Side-chain swaps in a nanobody designed against polyhydroxyalkanoic acid synthase

The target was polyhydroxyalkanoic acid synthase from Gammaproteobacteria, or possibly one domain of it: MAKISLTRAHQLGGAEVHRRVDALAQKLVTRFGGHYQWHDAAVRYQRAGGVDAVIECGAENIRIDVTLGPLAGFLRDTIERELNAALDSHLGG

The starting nanobody, numbered sequentially along its chain, was: QVQLVESGGGVVQTGDSLMLSCTVSGHTSNIFSMGWFRQTPRKQREFVAAINVRSGPTIYGNSVKGRFTVSRDNAKNMVYLRMNSLKPEDTAVYFCAVLVVPDEDPEGILFKIYWGQGTQVTVSS

The predicted pose of the binder on its target:
């Protein structure tokens, strides 16, 4: 199993980070299928094909932990680069 | 779209060897990786083996490492699973799966996985 762990600082309020993470999770479901659920300040996104992501919304940072199934594990480096880009885009500004 | 057909399943005895084959047809140029999974009556699919069909690396589940070998014939778009030293615990429906990365998404975030129908392997005592 391939794993990706990323952390990003933010200066958003709790409600704003929740909204942005929820919008990201909704976009993932719309584009790739799967489902997500909130548990306290974290969202867990799961889709067929072995993608399991947990996004924890901290007061000053967001932590993303992704577990990739064996077929997708060969794409780990590519997916990590895309996650970094998405975090920069959605948490910037 | 791709289509997958498994073959080679059957009933064998403990200690036997068996080779499964998976034929992939359709738009095969975008295949990135292929693998084998198995499912027992509790409906949890267990990872068995996978291969990056473009570059060659393989990975195996812990319960089959050293006994099973995954390989691919690129010219025929086939993937194989050689199963040696079979045990009753290997009894399962074996599924072939392929991961496809569309040309429109070279970063691979839009990958899709296609599954075969499965083939039964039964290992008798």
């Amino acid at each position: 199993m391939a794993k990706i762990s990323l952390t990003r600082a933010h200066q958003l309020g709790g409600a704003e980070v929740h909204r942005r993470v929820d919008a990201l999770a909704q976009k993932l479901v719309t584009r790739f299928g799967g489902h997500y659920q909130w548990h306290d300040a974290a969202v867990r996104y799961q889709r067929a094909g072995g993608v399991d992501a947990v996004i924890e919304c901290g007061a000053e940072n967001i932590r993303i932990d992704v577990t990739l199934g064996p077929l997708a594990g060969f794409l780990r480096d590519t997916i990590e680069r895309e996650l970094n880009a998405a975090l920069d885009s959605h948490l910037g500004g | 779209q791709v289509q997958l057909v498994e073959s080679g399943g059957g009933v064998v005895q403990t200690g036997d060897s068996l080779m499964l084959s998976c034929t992939v047809s359709g738009h095969t140029s975008n295949i990135f990786s292929m693998g084998w999974f198995r499912q027992t009556p509790r409906k949890q699919r267990e990872f068995v083996a996978a291969i990056n069909v473009r570059s060659g690396p393989t990975i195996y589940g812990n319960s089959v490492k050293g006994r099973f070998t995954v390989s691919r014939d690129n010219a025929k778009n086939m993937v194989y699973l050689r199963m040696n030293s079979l045990k009753p615990e290997d009894t399962a429906v074996y599924f072939c799966a392929v991961l496809v990365v569309p040309d429109e998404d070279p970063e691979g975030i839009l990958f899709k996985i296609y599954w075969g129908q499965g083939t039964q392997v039964t290992v008798s005592s």

All structures and effects on binding here were a prediction model's estimates, not measurements.

Binding-wise, the I59A+L99F+L110H variant was predicted to be impaired. In CDR2, I59 had rested against target P70 and F74, whereas alanine only grazed F74. In CDR3, F99 kept leucine's partners, while H110 left target R31 and F32 to hydrogen-bond with the backbone of target T30 and G33. Lost nonpolar packing may have contributed, but the whole binder also shifted. The starting design remained the parent sequence, the best so far and the basis for further swaps.

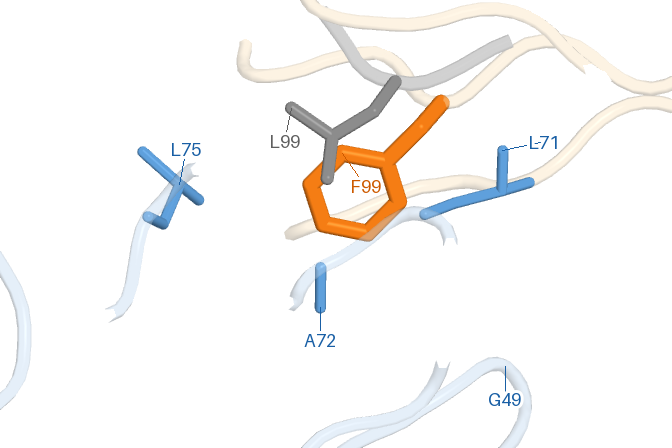
L99F is shown with the old side chain gray, the new one orange, and target G49, L71, A72 and L75 blue. In every panel, a dashed line is a polar contact in that particular model; the description keeps to bonds found in a majority of the models.

The model suggested that L99I+V101D+I113Y left affinity far lower than before. These CDR3 positions had together covered target G49, L71, A72 and L75, and the variant could not be placed reliably. A charge beside target L75, or the altered shapes at binder positions 99 and 113, may have disrupted this nonpolar patch. The swaps were discarded.

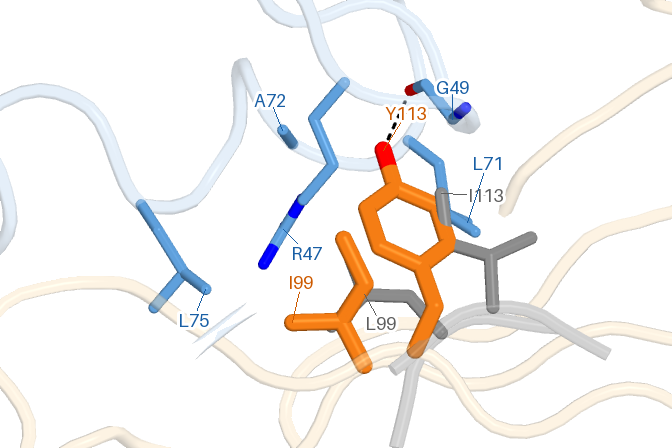
L99I and I113Y are shown with target R47, G49, L71, A72 and L75.

The binder next received S33V+N52R, and the computed outcome for binding was an improvement. In CDR1, valine gave up serine's hydrogen bond to the backbone of target L71 but still touched target F74, as did position 52 in CDR2 before and after. Valine's methyl groups or arginine's long side chain may have suited that aromatic ring better. This variant became the parent sequence.

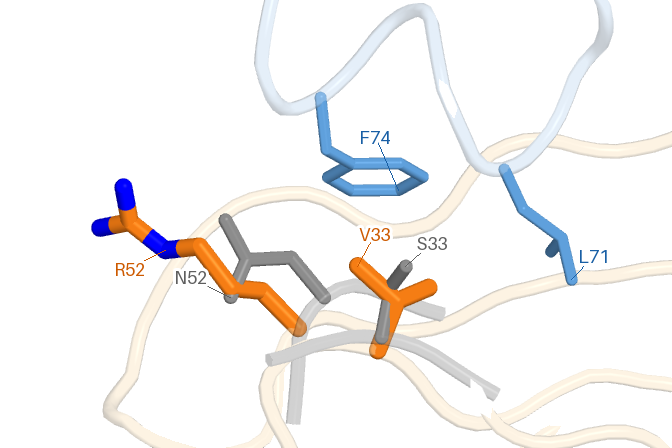
S33V and N52R are shown with target L71 and F74.

For V33I+G35L+L99R, predicted affinity was severely compromised. Binder V33 had touched target F74, and L99 had lain against target L71 and L75, while G35 in CDR1 had no lasting contact. No dependable complex emerged. Burying arginine among leucines was one plausible cost, and crowding from the larger CDR1 residues another. The parent sequence stood.

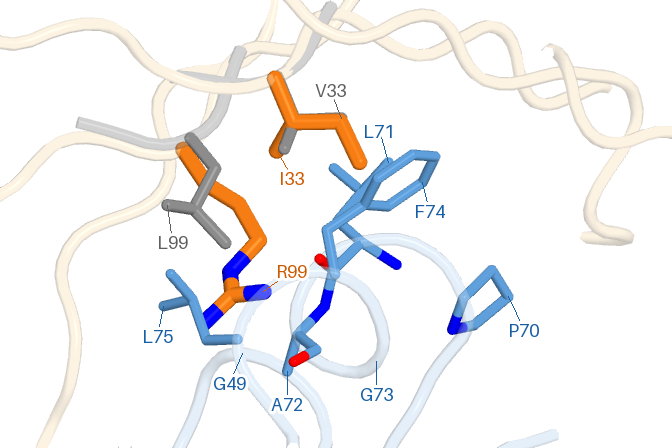
L99R and V33I are overlaid on the earlier design's pose, near target P70, L71, F74 and L75.

As for G108S+I109A, this variant was modelled to bind more tightly. In CDR3, the smaller A109 lost isoleucine's contact with target T78, kept F32, I79 and E82, and made backbone hydrogen bonds to target R47 and E82. Binder S108 only brushed the surface. Trimming the side chain may have let the loop's backbone reach polar partners. Both swaps were carried forward.

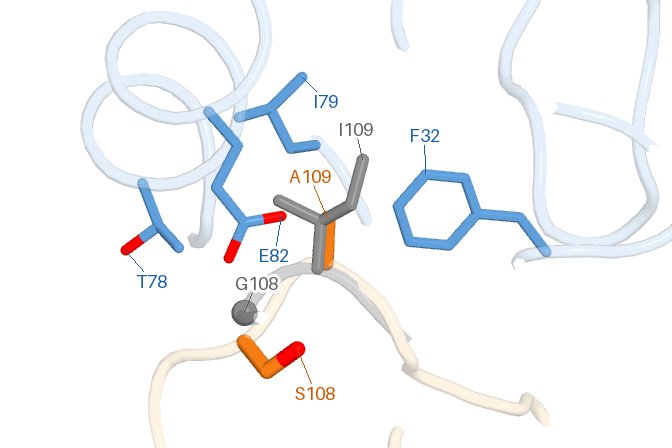
I109A and G108S are shown with target F32, T78, I79 and E82.

In silico, V33R+E107F lowered affinity sharply. Binder V33 had sat against target F74, and the backbone of E107 in CDR3 had hydrogen-bonded to target T78. Without a trustworthy structure for the variant, the cause was uncertain, though a long, charged arginine seemed a poor fit for valine's place. Neither swap was kept.

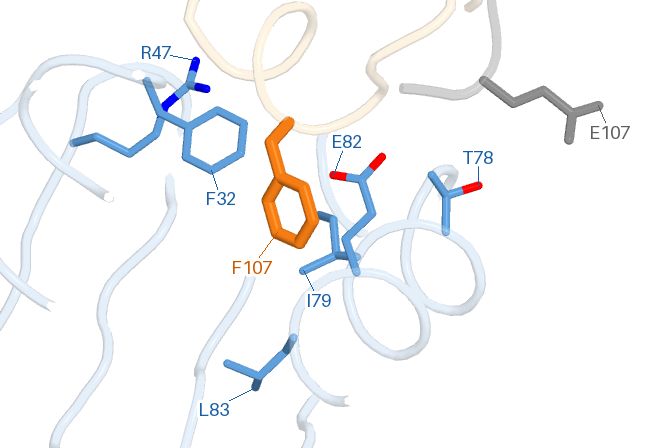
E107F is overlaid on the earlier design's pose, near target F32, R47, T78, I79, E82 and L83.

In predicted binding, the F32R+L110N variant was improved. The binder's F32, in CDR1, had touched target F74 and L75, but arginine found no steady partner. In CDR3, N110 kept the target's F32 and lost R31. Binder V101 and A109 also lost interactions, so the contacts did not explain the gain. Both swaps entered the parent sequence.

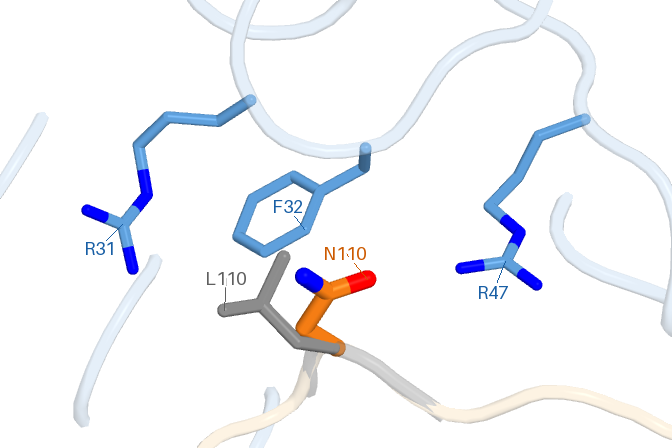
L110N is shown with target R31, F32 and R47.

According to the model, V33T+R52K left affinity lower than before. Threonine restored the hydrogen bond to the backbone of target L71, and both new residues touched target F74, but binder A50 lost its contact with that ring. As with the original serine, a hydroxyl at position 33 may not have repaid the cost of shedding water, although the lysine could equally have been responsible. The variant was dropped.

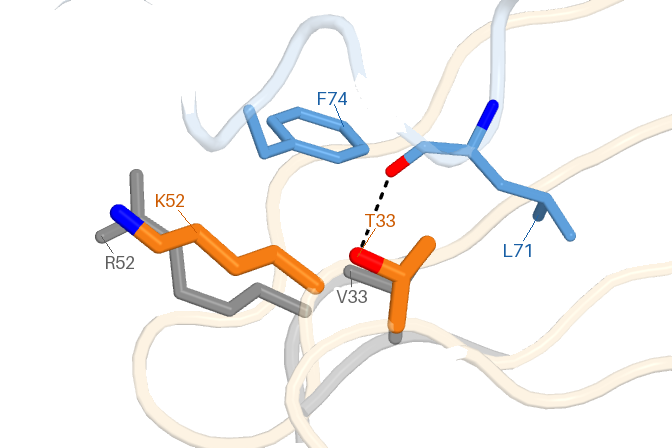
V33T and R52K are shown with target L71 and F74.

The swaps N30R+E104D were made, and the predicted outcome was essentially no change in binding. Neither position 30 in CDR1 nor 104 in CDR3 held a stable target contact before or after, which probably explained why an added charge and a shortened acid mattered so little. The parent sequence was retained.

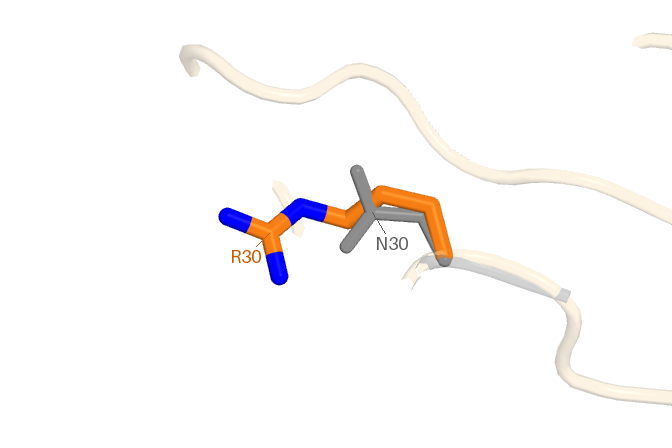
N30R is shown with no target residue near enough to draw.

Expected affinity for A109R+F111Q was heavily compromised. In CDR3, F111 had nestled among target R47, G49, V51, A72 and L75, while A109 had touched target I79 and bonded through its backbone to E82. The model found no convincing arrangement. Glutamine probably could not replace the ring's broad nonpolar surface, and arginine may have crowded the loop. Both swaps were rejected.

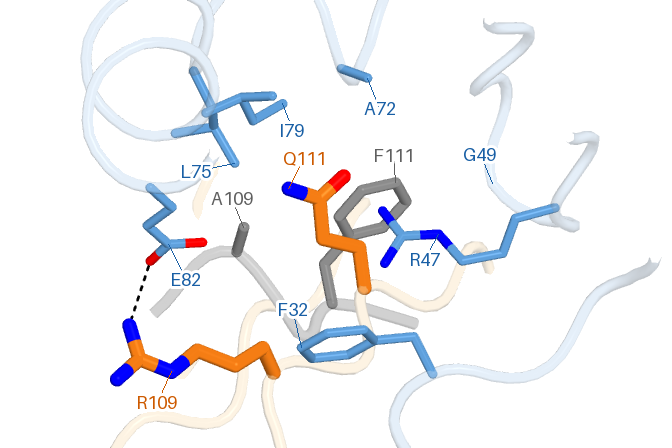
F111Q and A109R are shown with target F32, R47, G49, A72, L75, I79 and E82.

With S108L+N110S+F111W, the binder was predicted to hold the target more loosely. Within CDR3, L108 reached target L28, F32, E82 and A86, and S110 still touched target F32. W111 kept the backbone bond to target R47 and traded G49 for I79, which binder A109 lost. The added contacts did not explain the decline, though the bulkier residues may have strained the loop. The parent sequence stayed.

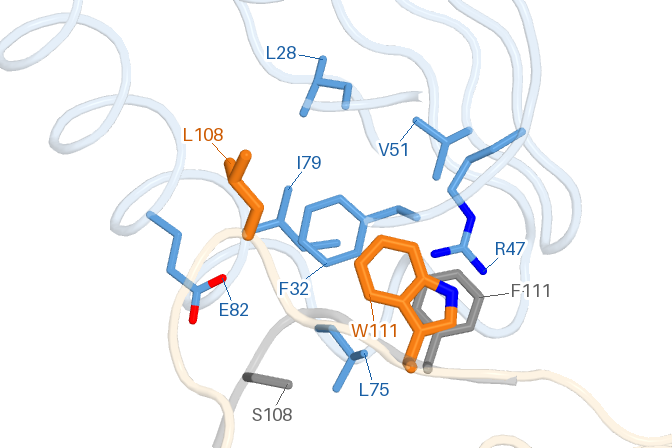
F111W and S108L are shown with target L28, F32, R47, V51, L75, I79 and E82.

By computation, A50T+L99F greatly reduced affinity. A50 in CDR2 had lain against target F74, and L99 in CDR3 against target L71 and L75. Both replacements were larger, so overpacking was a reasonable guess, but there was no reliable complex to inspect. Neither swap was adopted.

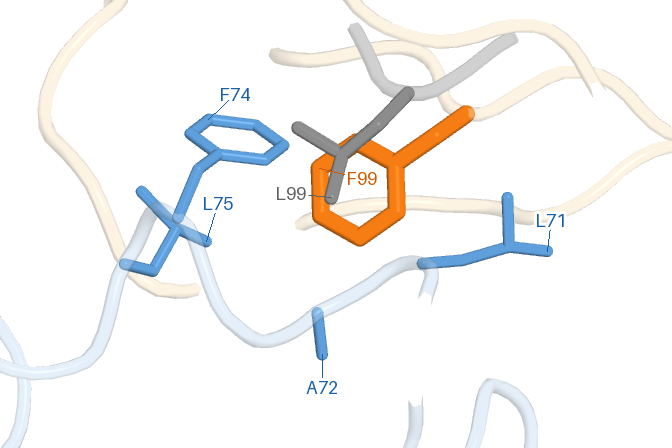
L99F is shown with target L71, A72, F74 and L75.

Binding-wise, the R32D+P57R variant was about unchanged in the model. In CDR1, D32 merely grazed target L75. In CDR2, R57 leaned on target F74, which proline had only brushed, and binder R52 gained a hydrogen bond to that residue's backbone. These extra contacts brought no evident benefit, and the parent sequence was kept.

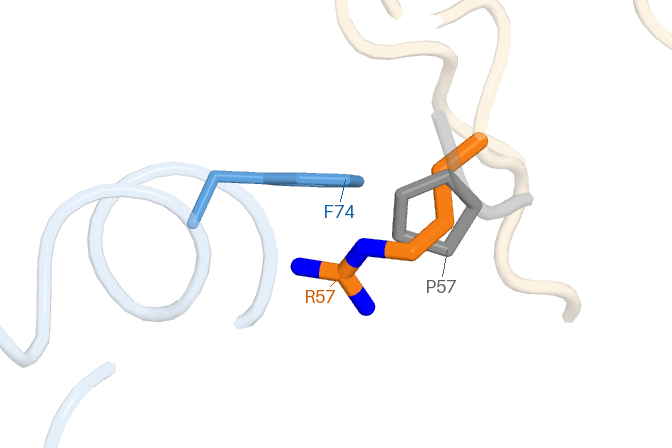
P57R is shown with target F74.

The model indicated that R32D+G35L+S108T left affinity much lower than before. The replaced residues had made little or no target contact, yet the variant had no credible docked position. R32D had just been tolerated, which cast suspicion on the other swaps. G35L had now appeared in two steep declines, perhaps because leucine displaced neighbouring binder side chains. Nothing was carried forward.

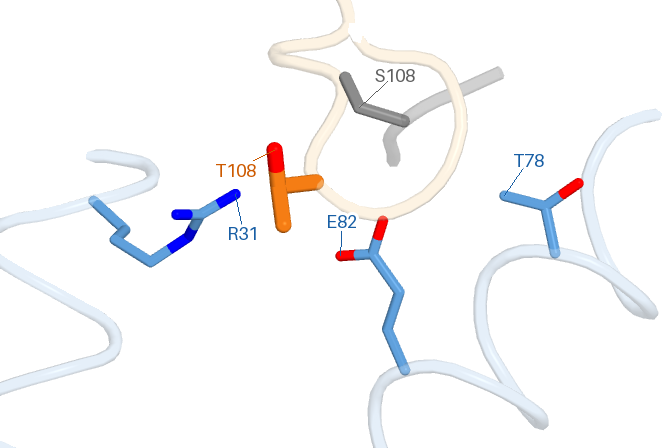
S108T is overlaid on the earlier design's pose, near target R31, T78 and E82.

CDR3 then received V101L+D103E+E107T, and the modelled outcome for binding was an improvement. Where E107 had only skimmed target T78 and E82, threonine hydrogen-bonded to target R31 and lay against R31 and E82. Binder L101, like valine, scarcely reached target L75, and binder E103 had no steady partner. Removing a negative charge near target E82 may have helped, although E107T was never tested alone. All three swaps joined the parent sequence.

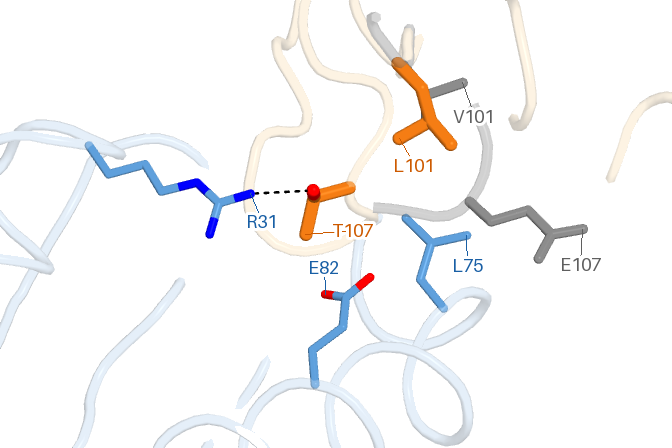
E107T and V101L are shown with target R31, L75 and E82, with the old binder overlaid on the new pose.

For A50D+I59R+S108P, computed affinity was badly compromised. Both CDR2 positions lost target F74, with D50 touching target L71 instead and R59 hydrogen-bonding to the backbone of target P70. In CDR3, proline lost serine's hydrogen bonds to target T78 and E82, and binder K112 came near the like-charged target R47. Uncovering the ring, losing bonds and adding repulsion could each have contributed. The variant was discarded.

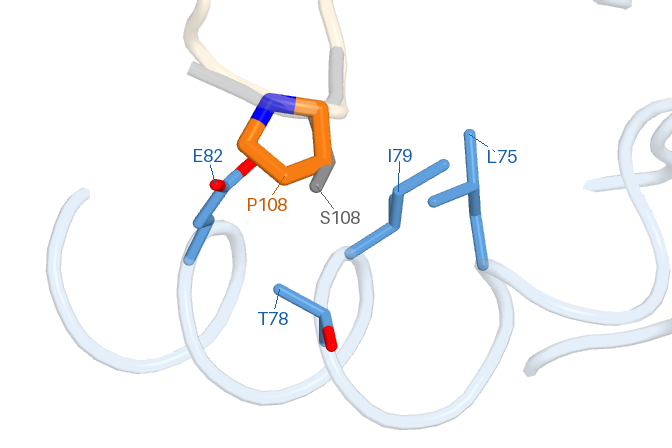
S108P is shown with target L75, T78, I79 and E82.

Regarding T107E+S108L, the prediction was looser binding. In CDR3, E107 formed a salt bridge with target R31 but lost threonine's packing against R31 and E82. Binder L108 kept the backbone bond to target E82 but had no hydroxyl for T78. The salt bridge apparently could not make up for the fit of two small polar residues, and the parent sequence stood.

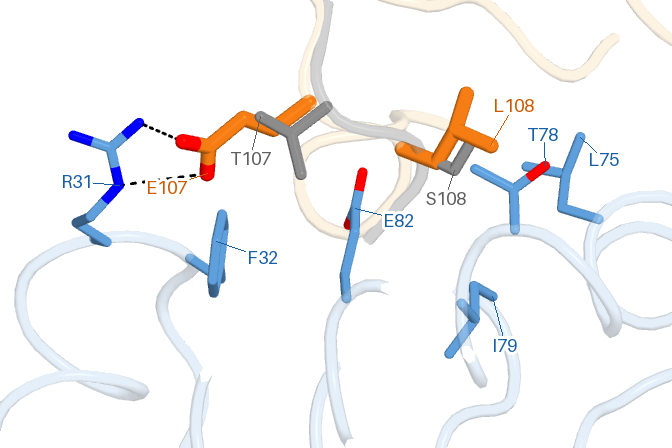
S108L and T107E are shown with target R31, F32, L75, T78, I79 and E82.

In silico, V33I+I59L+A109G lowered affinity. I33 in CDR1 kept target F74 but lost L71, while L59 in CDR2 kept both of isoleucine's partners. In CDR3, G109 lost the contact with target F32 and the backbone bonds to R47 and E82, and binder T107 lost its bond to target R31. Glycine may have made the loop too flexible, despite new hydrogen bonds elsewhere. The swaps were not kept.

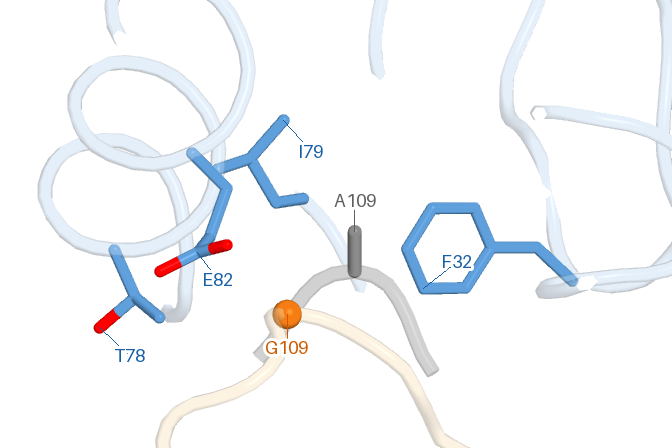
A109G is shown with target F32, T78, I79 and E82.

The best design overall carried F32R+S33V+N52R+V101L+D103E+E107T+G108S+I109A+L110N. Its interface was modelled with confidence, and it was predicted to bind far better than the starting nanobody.

Its sequence was: QVQLVESGGGVVQTGDSLMLSCTVSGHTSNIRVMGWFRQTPRKQREFVAAIRVRSGPTIYGNSVKGRFTVSRDNAKNMVYLRMNSLKPEDTAVYFCAVLVLPEEDPTSANFKIYWGQGTQVTVSS

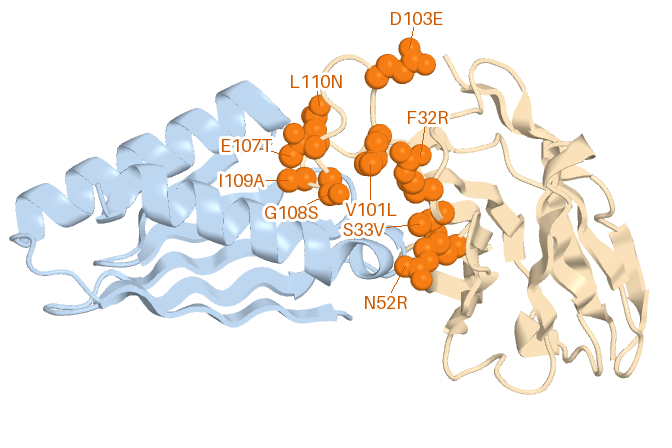
The whole final complex is shown with the target pale blue, the binder pale orange, and side chains that differ from the start as orange spheres.

Because swaps always came in groups, the preferences of single positions remained inferences. The predictions favored a closely fitted, mostly nonpolar surface over target P70, L71, A72, F74 and L75. Binder V33, A50, R52 and I59 surrounded target F74, framework F37 and F47 met target P70, and binder L99 and I113 covered target L71. The binder's aromatic F111 lay among target R47, G49, V51 and A72, with its backbone bonded to R47.

Toward the helical target residues R31, F32, T78 and E82, the predictions favored compact CDR3 residues able to form hydrogen bonds through side chain or backbone: threonine at 107, serine at 108 and alanine at 109. Beside them, binder N110 touched target F32, and binder D105 formed a salt bridge with target R31.

The predictions disfavored variants that put charge or extra bulk at binder positions 33, 50 or 99, enlarged G35, or replaced I59, S108, A109 or F111. Binder positions 30, 32, 57, 103 and 104 were more forgiving. Overall, they favored a snug nonpolar core beside a loop of small side chains, and an added contact, hydrogen bond or salt bridge did not by itself signal a better design.